# Side-chain replacements in a nanobody directed at the UPF0235 protein CRD36_13150

Target sequence: MPLTPQEKGVRLAIRLTPKASKNGFGAVEQTADGGAQVKAYVTTVPEDGKANKSLIKLLSKALKIPASQISVASGQTNRNKQILFDGAPDELMRRLGHWIEDLTP

Starting nanobody (VHH) sequence: DVQLQESGGGSVQAGGSLTLSCTASGLISSSNVFGWYRQAPGKERELIATIVDPRSIYYKDSVQGRFIITRDNTGDNTKSTVTLQMNRLKPEDTAVYYCNTYNIRTGADTWGQGTRVTVSS

A model of the two together, with the target as the first chain:
């Protein structure tokens, strides 16, 4: 599961590909450690946090969650990122869980 | 519908261990999130651990390294057992402990009745 509920929100595991041909999301993939992550694609360059800002914007649009409630919790300079959604964990788990199921082919 | 029954509470001296069990009956799936909460006298209920699957587990800092949450769904989709192994207990762990589950697909939310844990110095 790429989602982990926490005290003040939910953490989402992302593998980000910058400089892609288009913005979007791919399937959930398993990692070597047995975890899972959502593939994400942005057209922006990785420099100066631009790809991270584009990722937050893309997530905000897809999930209808204000960008101010979304942050990069870890992996600011790494393709493997942990994204924090601030808010009620049970409500966020339901919303993000439904969204992730829609990404499954 | 889901029903939760908690057990395993009791009194122990500081440094001791207890295992809490939460048996969920009804239709349980991979879409159910299980959590343990606790409420000490005069305090608000606090989340201490959650489990979705073995790779999606959360612990509050105050219990990290001492408490272990596990989930066992062996052989039957109508039952799950979630345990909380509590080690190196401290007087500040004294509280009523509650099991909770919610389903991320349906939004169903169920609470156990609570089981009391008392840790004396």
């Amino acid at each position: 599961m790429p989602l982990t509920p926490q005290e003040k929100g939910v953490r989402l595991a992302i593998r980000l590909t910058p400089k892609a041909s288009k913005n979007g999301f791919g399937a959930v993939e398993q990692t070597a450690d047995g975890g899972a992550q959502v593939k994400a694609y942005v057209t922006t360059v990785p420099e100066d946090g631009k790809a991270n800002k584009s990722l937050i914007k893309l997530l905000s649009k897809a999930l209808k969650i204000p960008a101010s409630q979304i942050s990069v919790a870890s992996g600011q300079t790494n393709r493997n990122k942990q994204i924090l959604f601030d808010g009620a964990p049970d409500e966020l788990m339901r919303r993000l869980g439904h969204w992730i199921e829609d990404l499954t082919p | 519908d889901v029903q939760l029954q908690e057990s395993g509470g009791g009194s122990v001296q500081a440094g001791g261990s207890l295992t809490l069990s939460c048996t969920a009956s009804g239709l349980i799936s991979s879409s159910n999130v299980f959590g343990w909460y606790r409420q000490a006298p005069g305090k608000e209920r606090e989340l201490i651990a959650t489990i979705v699957d073995p790779r999606s587990i959360y612990y509050k800092d105050s219990v990290q390294g001492r408490f272990i949450i596990t989930r066992d769904n062996t052989g039957d989709n109508t039952k799950s057992t979630v345990t909380l192994q509590m080690n190196r207990l401290k007087p500040e762990d004294t509280a009523v402990y509650y099991c909770n589950t919610y389903n991320i697909r349906t939004g169903a939310d169920t609470w156990g009745q609570g089981t009391r844990v008392t840790v004396s110095s």

The target was the UPF0235 protein CRD36_13150 from Alphaproteobacteria, or possibly one domain of it. The site comprised its N-terminal segment from Met1 to Glu7, a short stretch from Asp33 to Gly35, and a helical face from Pro89 to Glu101. Both chains are numbered sequentially, without an antibody numbering scheme. Every structure and every effect on binding described here was predicted by computation rather than measured.

In the starting design, the binder's CDR2 lay along the target's N-terminal segment, with Arg55 of that loop reaching target Asp33 to Gly35. CDR3 met the helix through its Tyr102, Ile104 and Arg105. Each mutant was made from the best design so far, called the parent.

## Isoleucine 104 to valine

Replacing isoleucine 104 in CDR3 with valine gave a mutant predicted to bind much more weakly, and the parent was kept. Ile104 had rested against target Met93, with a backbone hydrogen bond to target His98. Valine is one carbon shorter and may have covered the helix less well, but the mutant could not be placed reliably, so its contacts are unknown.

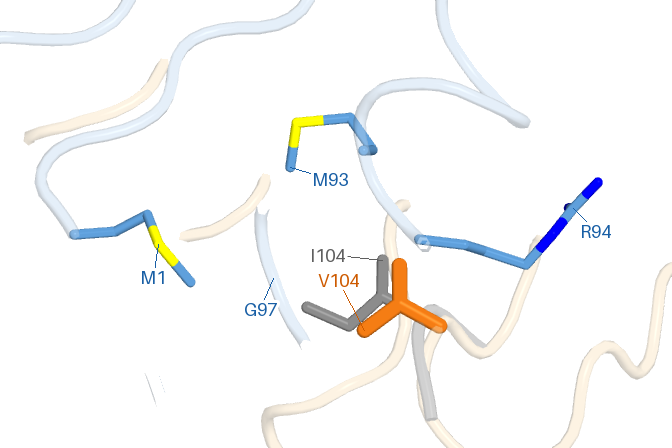
Isoleucine 104 (gray) to valine (orange), with the mutant laid onto the parent's pose beside target Met1, Met93, Arg94 and Gly97 (blue). Only one of the repeated predictions is pictured each time, with dashes for its possible hydrogen bonds; only those that persist from model to model count as bonds in the text.

## Isoleucine 104 to leucine

With leucine at the same position, the nanobody was predicted to bind much more tightly, and this mutant became the parent. Leu104 kept the backbone bond to target His98 but lay against Gly97 instead of Met93. Elsewhere, binder Ser31 gained a hydrogen bond to target Glu101, while target Asp90 acquired a hydrogen bond from framework Tyr37 and a contact with framework Leu47. Leucine branches farther from the backbone than isoleucine or valine, which may have let the whole binder settle better on the helix.

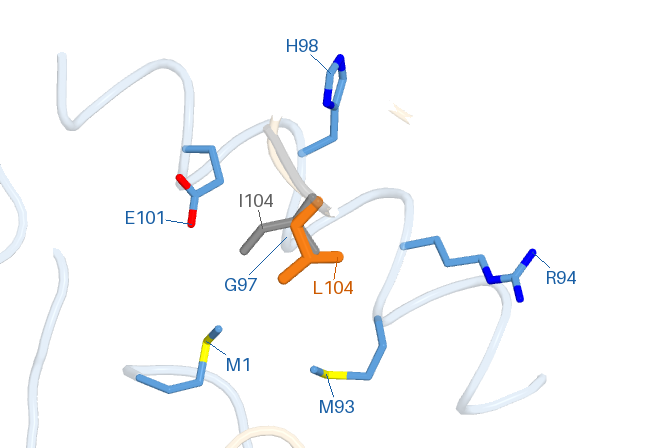
Isoleucine 104 to leucine, with the old binder laid onto the new pose near target Met93, Gly97 and His98.

## Tyrosine 58 to leucine

The change of tyrosine 58 to leucine, in CDR2, weakened predicted binding and was not carried forward. In the parent, Tyr58 touched target Pro5, Gln6, Glu7 and Pro89 and hydrogen-bonded to Glu7. Leucine kept the other contacts but lost Glu7 entirely. Binder Thr50 also came against target Pro5, while binder Ser56 no longer lay against Met1. The shorter aliphatic side chain apparently could not span the patch as the ring had.

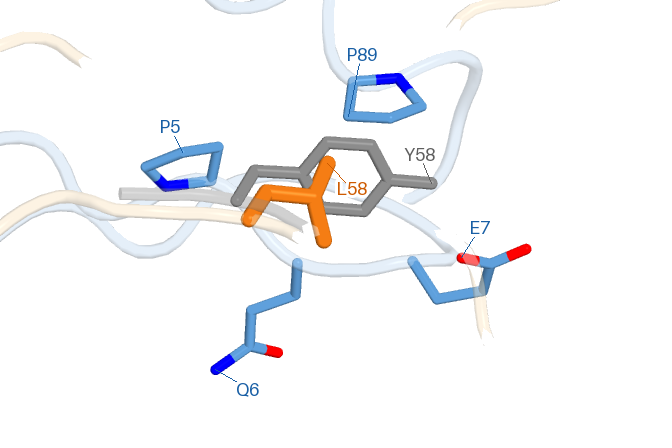
Tyrosine 58 to leucine, with target Pro5, Gln6, Glu7 and Pro89.

## Leucine 104 to phenylalanine

The mutant with phenylalanine in place of leucine 104 was predicted to bind more tightly and became the parent. The ring preserved the contact with target Gly97 and added Met1, Met93, Arg94 and Glu101, while the backbone bond to His98 remained. A glycine leaves a shallow hollow on a helix surface, and a broad hydrophobic ring probably filled this one more completely.

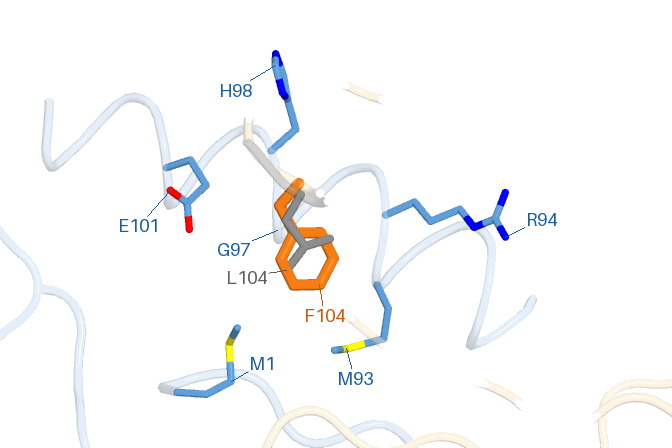
Leucine 104 to phenylalanine, among target Met1, Met93, Arg94, Gly97, His98 and Glu101.

## Valine 52 to methionine

Much weaker binding was predicted when valine 52 in CDR2 became methionine, so valine stayed. Either residue touched target Met1, but in the mutant binder Asp53 lost its hydrogen bond to the Met1 backbone and binder Ser56 lost its contact with that residue. Binder Arg105 also stopped packing against target Glu101. The longer side chain found no new partner and may have crowded its neighbours off the target's N-terminus.

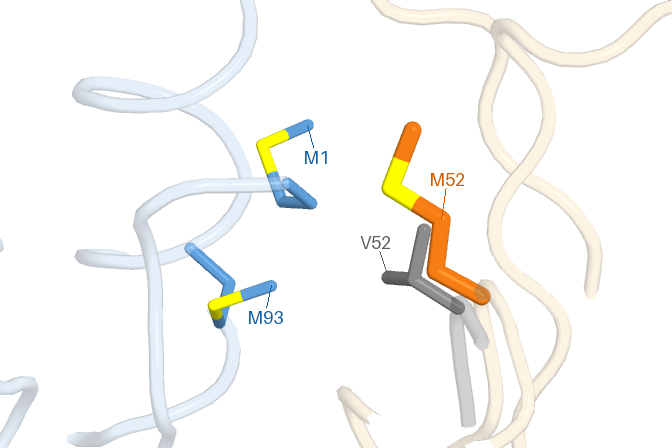
Valine 52 to methionine, beside target Met1 and Met93.

## Aspartate 109 to tyrosine

Exchanging aspartate 109 in CDR3 for tyrosine left predicted binding about the same, and the parent was retained. A salt bridge to target Arg94 gave way to a glancing contact with Asp90, and the binder shifted. Its Ser31 lost the hydrogen bond to target Glu101, and its Tyr37 and Leu47 lost their interactions with Asp90. New contacts, of binder Val52 with target Pro5 and binder Tyr102 with target Asp90, may have offset these losses.

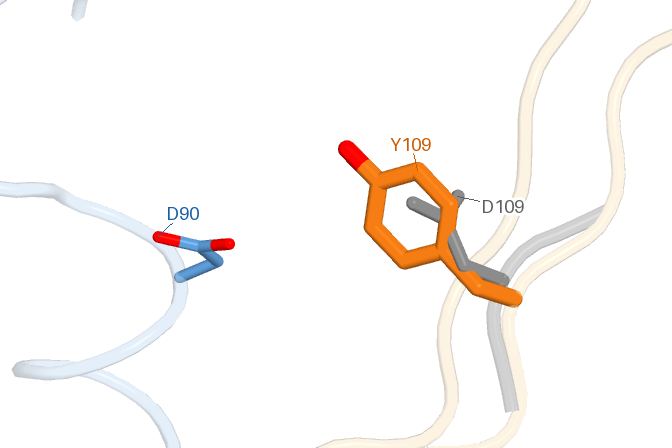
Aspartate 109 to tyrosine, with the old binder laid onto the new pose near target Asp90.

## Phenylalanine 104 to tyrosine

When phenylalanine 104 became tyrosine, the mutant was predicted to bind much more weakly and was set aside. Tyr104 still touched target Met1, Gly97 and Glu101 and kept the backbone bond to His98, but it now leaned on His98 and had left Met93 and Arg94. The residues differ only by a hydroxyl, which is costly to bury without a partner and plausibly displaced the ring.

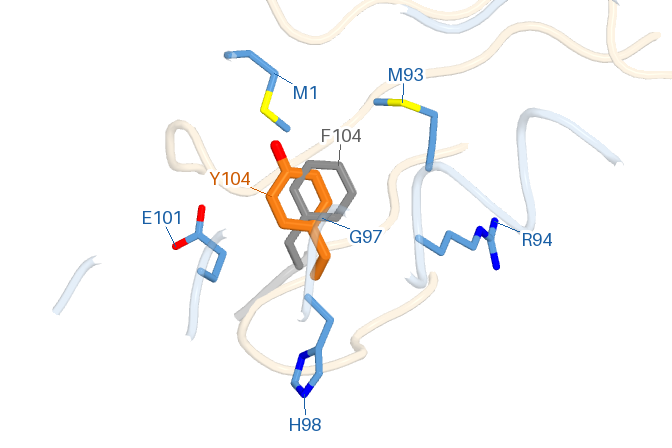
Phenylalanine 104 to tyrosine, among target Met1, Met93, Arg94, Gly97, His98 and Glu101.

## Serine 56 to aspartate

Replacing serine 56 in CDR2 with aspartate caused a large loss of predicted binding, and serine was kept. Ser56 had touched target Met1 and hydrogen-bonded to the backbone of Leu3. No dependable model of the mutant complex emerged. One possible reason is that a carboxylate is larger than a hydroxyl, is charged, and cannot donate a hydrogen bond to the target's backbone.

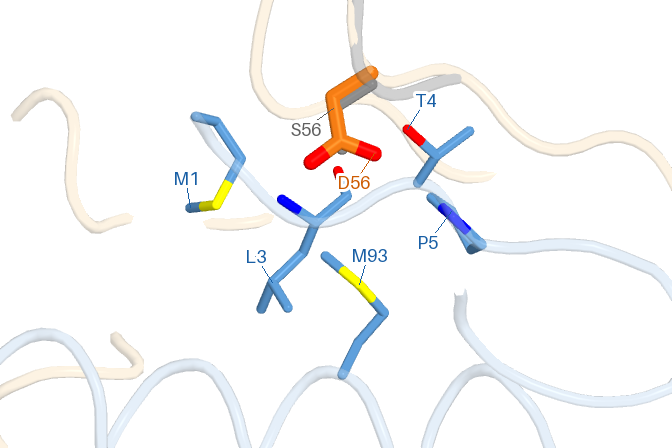
Serine 56 to aspartate, with the mutant laid onto the parent's pose near target Met1, Leu3, Thr4 and Pro5.

## Tyrosine 58 to leucine in the Phe104 parent

Tyrosine 58 to leucine, repeated in the parent carrying Phe104, was predicted to bind much more weakly and was again discarded. As before, leucine reached target Pro5, Gln6 and Pro89 but not Glu7, while binder Thr50 gained Pro5 and binder Ser56 lost Met1. This time framework Lys60 also lost its salt bridge to target Glu7, which may explain the larger penalty. A new hydrogen bond from binder Arg105 to the backbone of target Thr104 did not compensate.

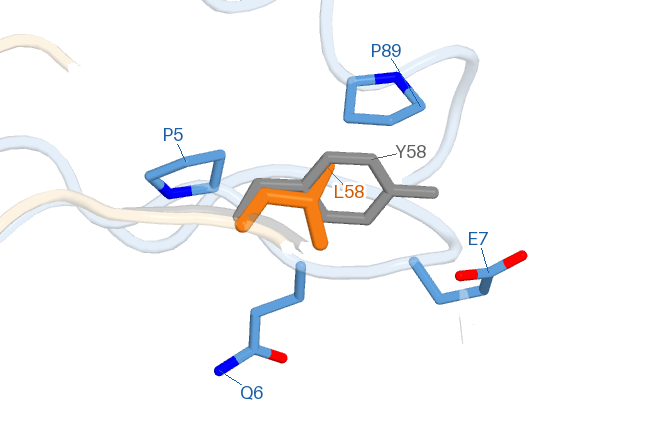
Tyrosine 58 to leucine, beside target Pro5, Gln6, Glu7 and Pro89.

## Tyrosine 58 to phenylalanine

With phenylalanine replacing tyrosine 58, the nanobody was predicted to bind about as tightly as the parent, which was kept. The ring still covered target Pro5, Gln6, Glu7 and Pro89, and only the hydrogen bond to Glu7 disappeared. Together with the leucine mutants, this suggested that the ring mattered more than its hydroxyl.

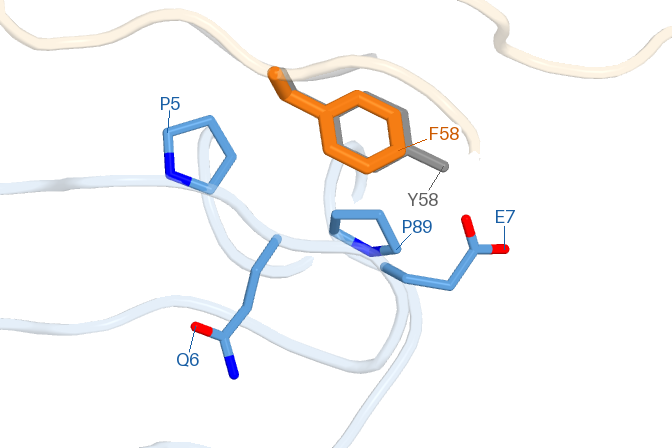
Tyrosine 58 to phenylalanine, with target Pro5, Gln6, Glu7 and Pro89.

## Valine 52 to alanine

Shortening valine 52 to alanine made no clear difference to predicted binding, and valine remained. Alanine touched target Met1 as valine had, and the surrounding contacts held. Given the methionine result, this position seemed to tolerate a smaller side chain far better than a longer one.

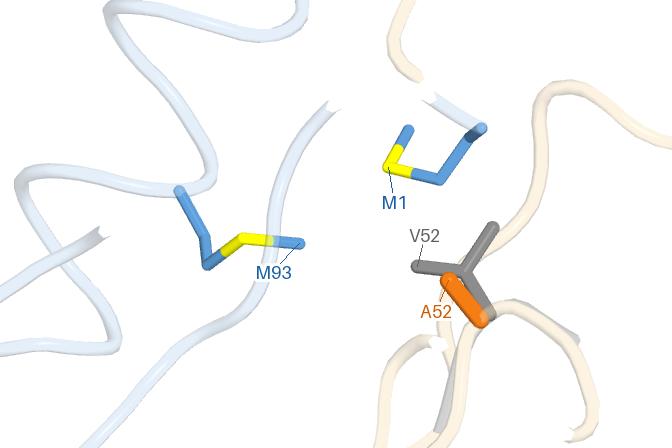
Valine 52 to alanine, beside target Met1 and Met93.

## Valine 33 to leucine

Tighter binding was predicted for valine 33 to leucine, in CDR1, and this mutant became the parent. Val33 had made no stable contact with the target, whereas Leu33 reached Met93 on the helix. The added hydrophobic contact probably accounted for the gain, even though binder Arg105 no longer packed against target Glu101.

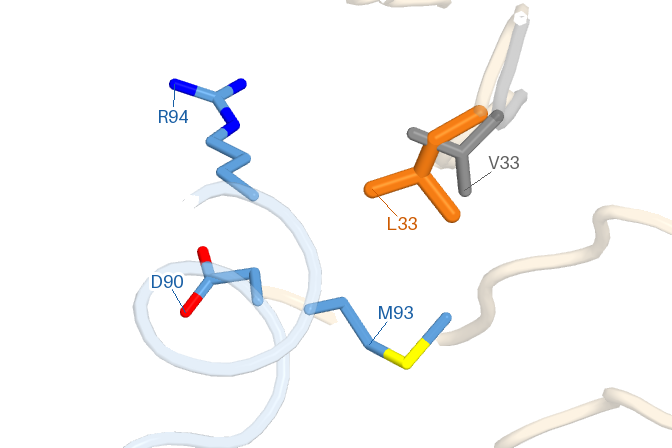
Valine 33 to leucine, facing target Asp90, Met93 and Arg94.

## Tyrosine 58 to phenylalanine in the Leu33 parent

In the new parent, tyrosine 58 to phenylalanine again left predicted binding essentially unchanged and was not adopted. The ring kept its contacts but gave up the hydrogen bond to target Glu7, and binder Arg105 settled back against target Glu101. The hydroxyl thus appeared dispensable in both backgrounds.

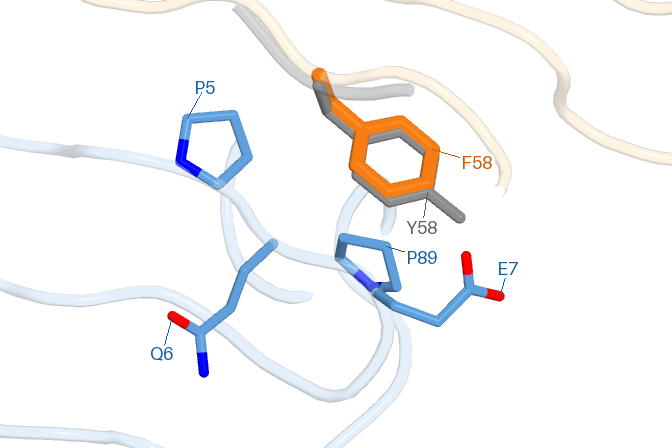
Tyrosine 58 to phenylalanine, beside target Pro5, Gln6, Glu7 and Pro89.

## Tyrosine 102 to aspartate

The mutant with aspartate in place of tyrosine 102, in CDR3, was predicted to bind much more weakly and was dropped. In this parent, Tyr102 lay against target Arg94. Although aspartate could in principle pair with an arginine, the mutant had no reliable position on the target. A short carboxylate presumably could not replace the ring's broad surface, and it may have been repelled by nearby target Asp90.

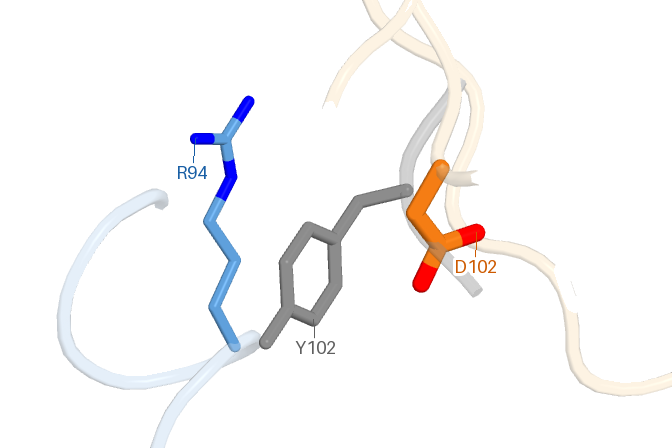
Tyrosine 102 to aspartate, with the mutant laid onto the parent's pose beside target Arg94.

## Tyrosine 102 to tryptophan

Changing tyrosine 102 to tryptophan gave about the same predicted binding, so tyrosine stayed. Tryptophan rested on target Arg94 just as tyrosine had. Aromatic faces associate well with arginine side chains, and either ring apparently sufficed, with no benefit from the extra size.

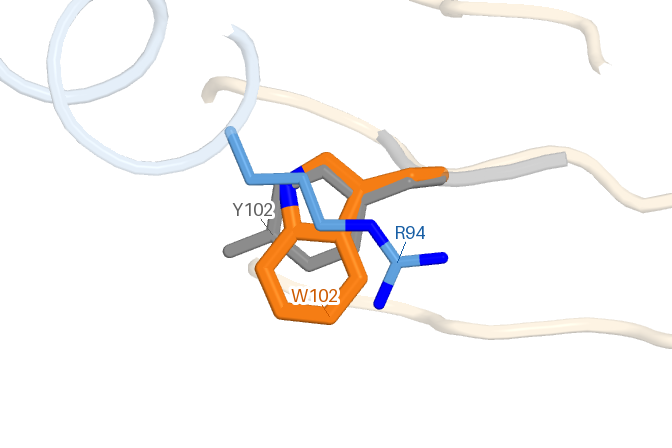
Tyrosine 102 to tryptophan, beside target Arg94.

## Aspartate 109 to glycine

With glycine replacing aspartate 109, the nanobody was predicted to bind much more weakly, and aspartate was retained. The salt bridge to target Arg94 vanished, and glycine made no lasting contact. Binder Ser31 and Tyr58 lost their hydrogen bonds to target Glu101 and Glu7, respectively, and binder Leu47 left target Asp90, although binder Arg105 regained its packing against Glu101. Because tyrosine had been tolerated here, the missing salt bridge is unlikely to be the whole explanation. Glycine may also have made CDR3 too flexible.

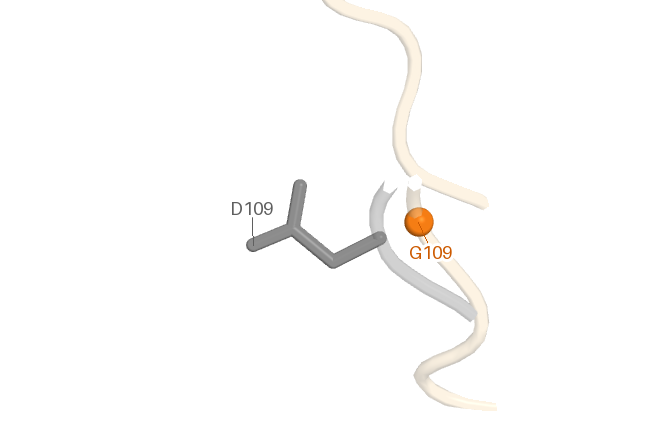
Aspartate 109 to glycine, with the old binder laid onto the new pose and no target residue close enough to be drawn.

## Tyrosine 58 to histidine

Weaker binding was predicted for tyrosine 58 to histidine, and the parent stood. Histidine still touched target Pro5, Gln6, Glu7 and Pro89 but lacked the hydrogen bond to Glu7. Across the interface, binder Phe104 lost contact with target Met93 and Arg94, while binder Arg105 came back against Glu101. Phenylalanine at position 58 had lost the same hydrogen bond without penalty, so the smaller, more polar ring or the loosening at the helix was the likelier cause.

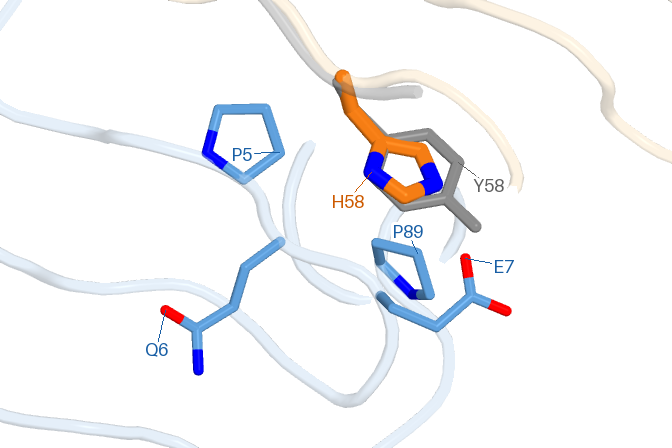
Tyrosine 58 to histidine, with target Pro5, Gln6, Glu7 and Pro89.

## The design combining valine 33 to leucine and isoleucine 104 to phenylalanine

The best design carried valine 33 to leucine and isoleucine 104 to phenylalanine, the latter reached by way of leucine. It was predicted to bind much more tightly than the starting nanobody, and its interface was modelled with confidence.

Final sequence: DVQLQESGGGSVQAGGSLTLSCTASGLISSSNLFGWYRQAPGKERELIATIVDPRSIYYKDSVQGRFIITRDNTGDNTKSTVTLQMNRLKPEDTAVYYCNTYNFRTGADTWGQGTRVTVSS

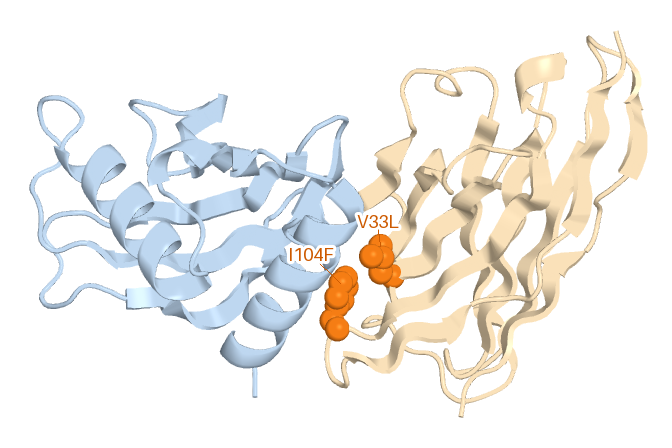
The whole final complex, with the target in pale blue, the binder in pale orange and the side chains that differ from the start, Leu33 and Phe104, as orange spheres.

On the target's helix, the predictions favoured hydrophobic cover around Met93 and Gly97. Binder position 104 did best with phenylalanine, followed by leucine, and leucine at binder position 33 added contact with Met93. Target Arg94 was well served by tyrosine or tryptophan at binder position 102, alongside a hydrogen bond from binder Asn100 and a salt bridge from binder Asp109. Polar contacts flanked this core, from binder Tyr37 to target Asp90 and from binder Ser31 and Arg105 to target Glu101, although these positions were never varied.

Along the target's N-terminal segment, the predictions favoured compact binder residues near Met1, namely valine or alanine at position 52 and serine at 56. At position 58 they favoured tyrosine or phenylalanine, spanning target Pro5 to Glu7 and Pro89. They argued against beta-branched residues or tyrosine at binder position 104, methionine at 52, aspartate at 56 or 102, leucine or histidine at 58, and glycine at 109.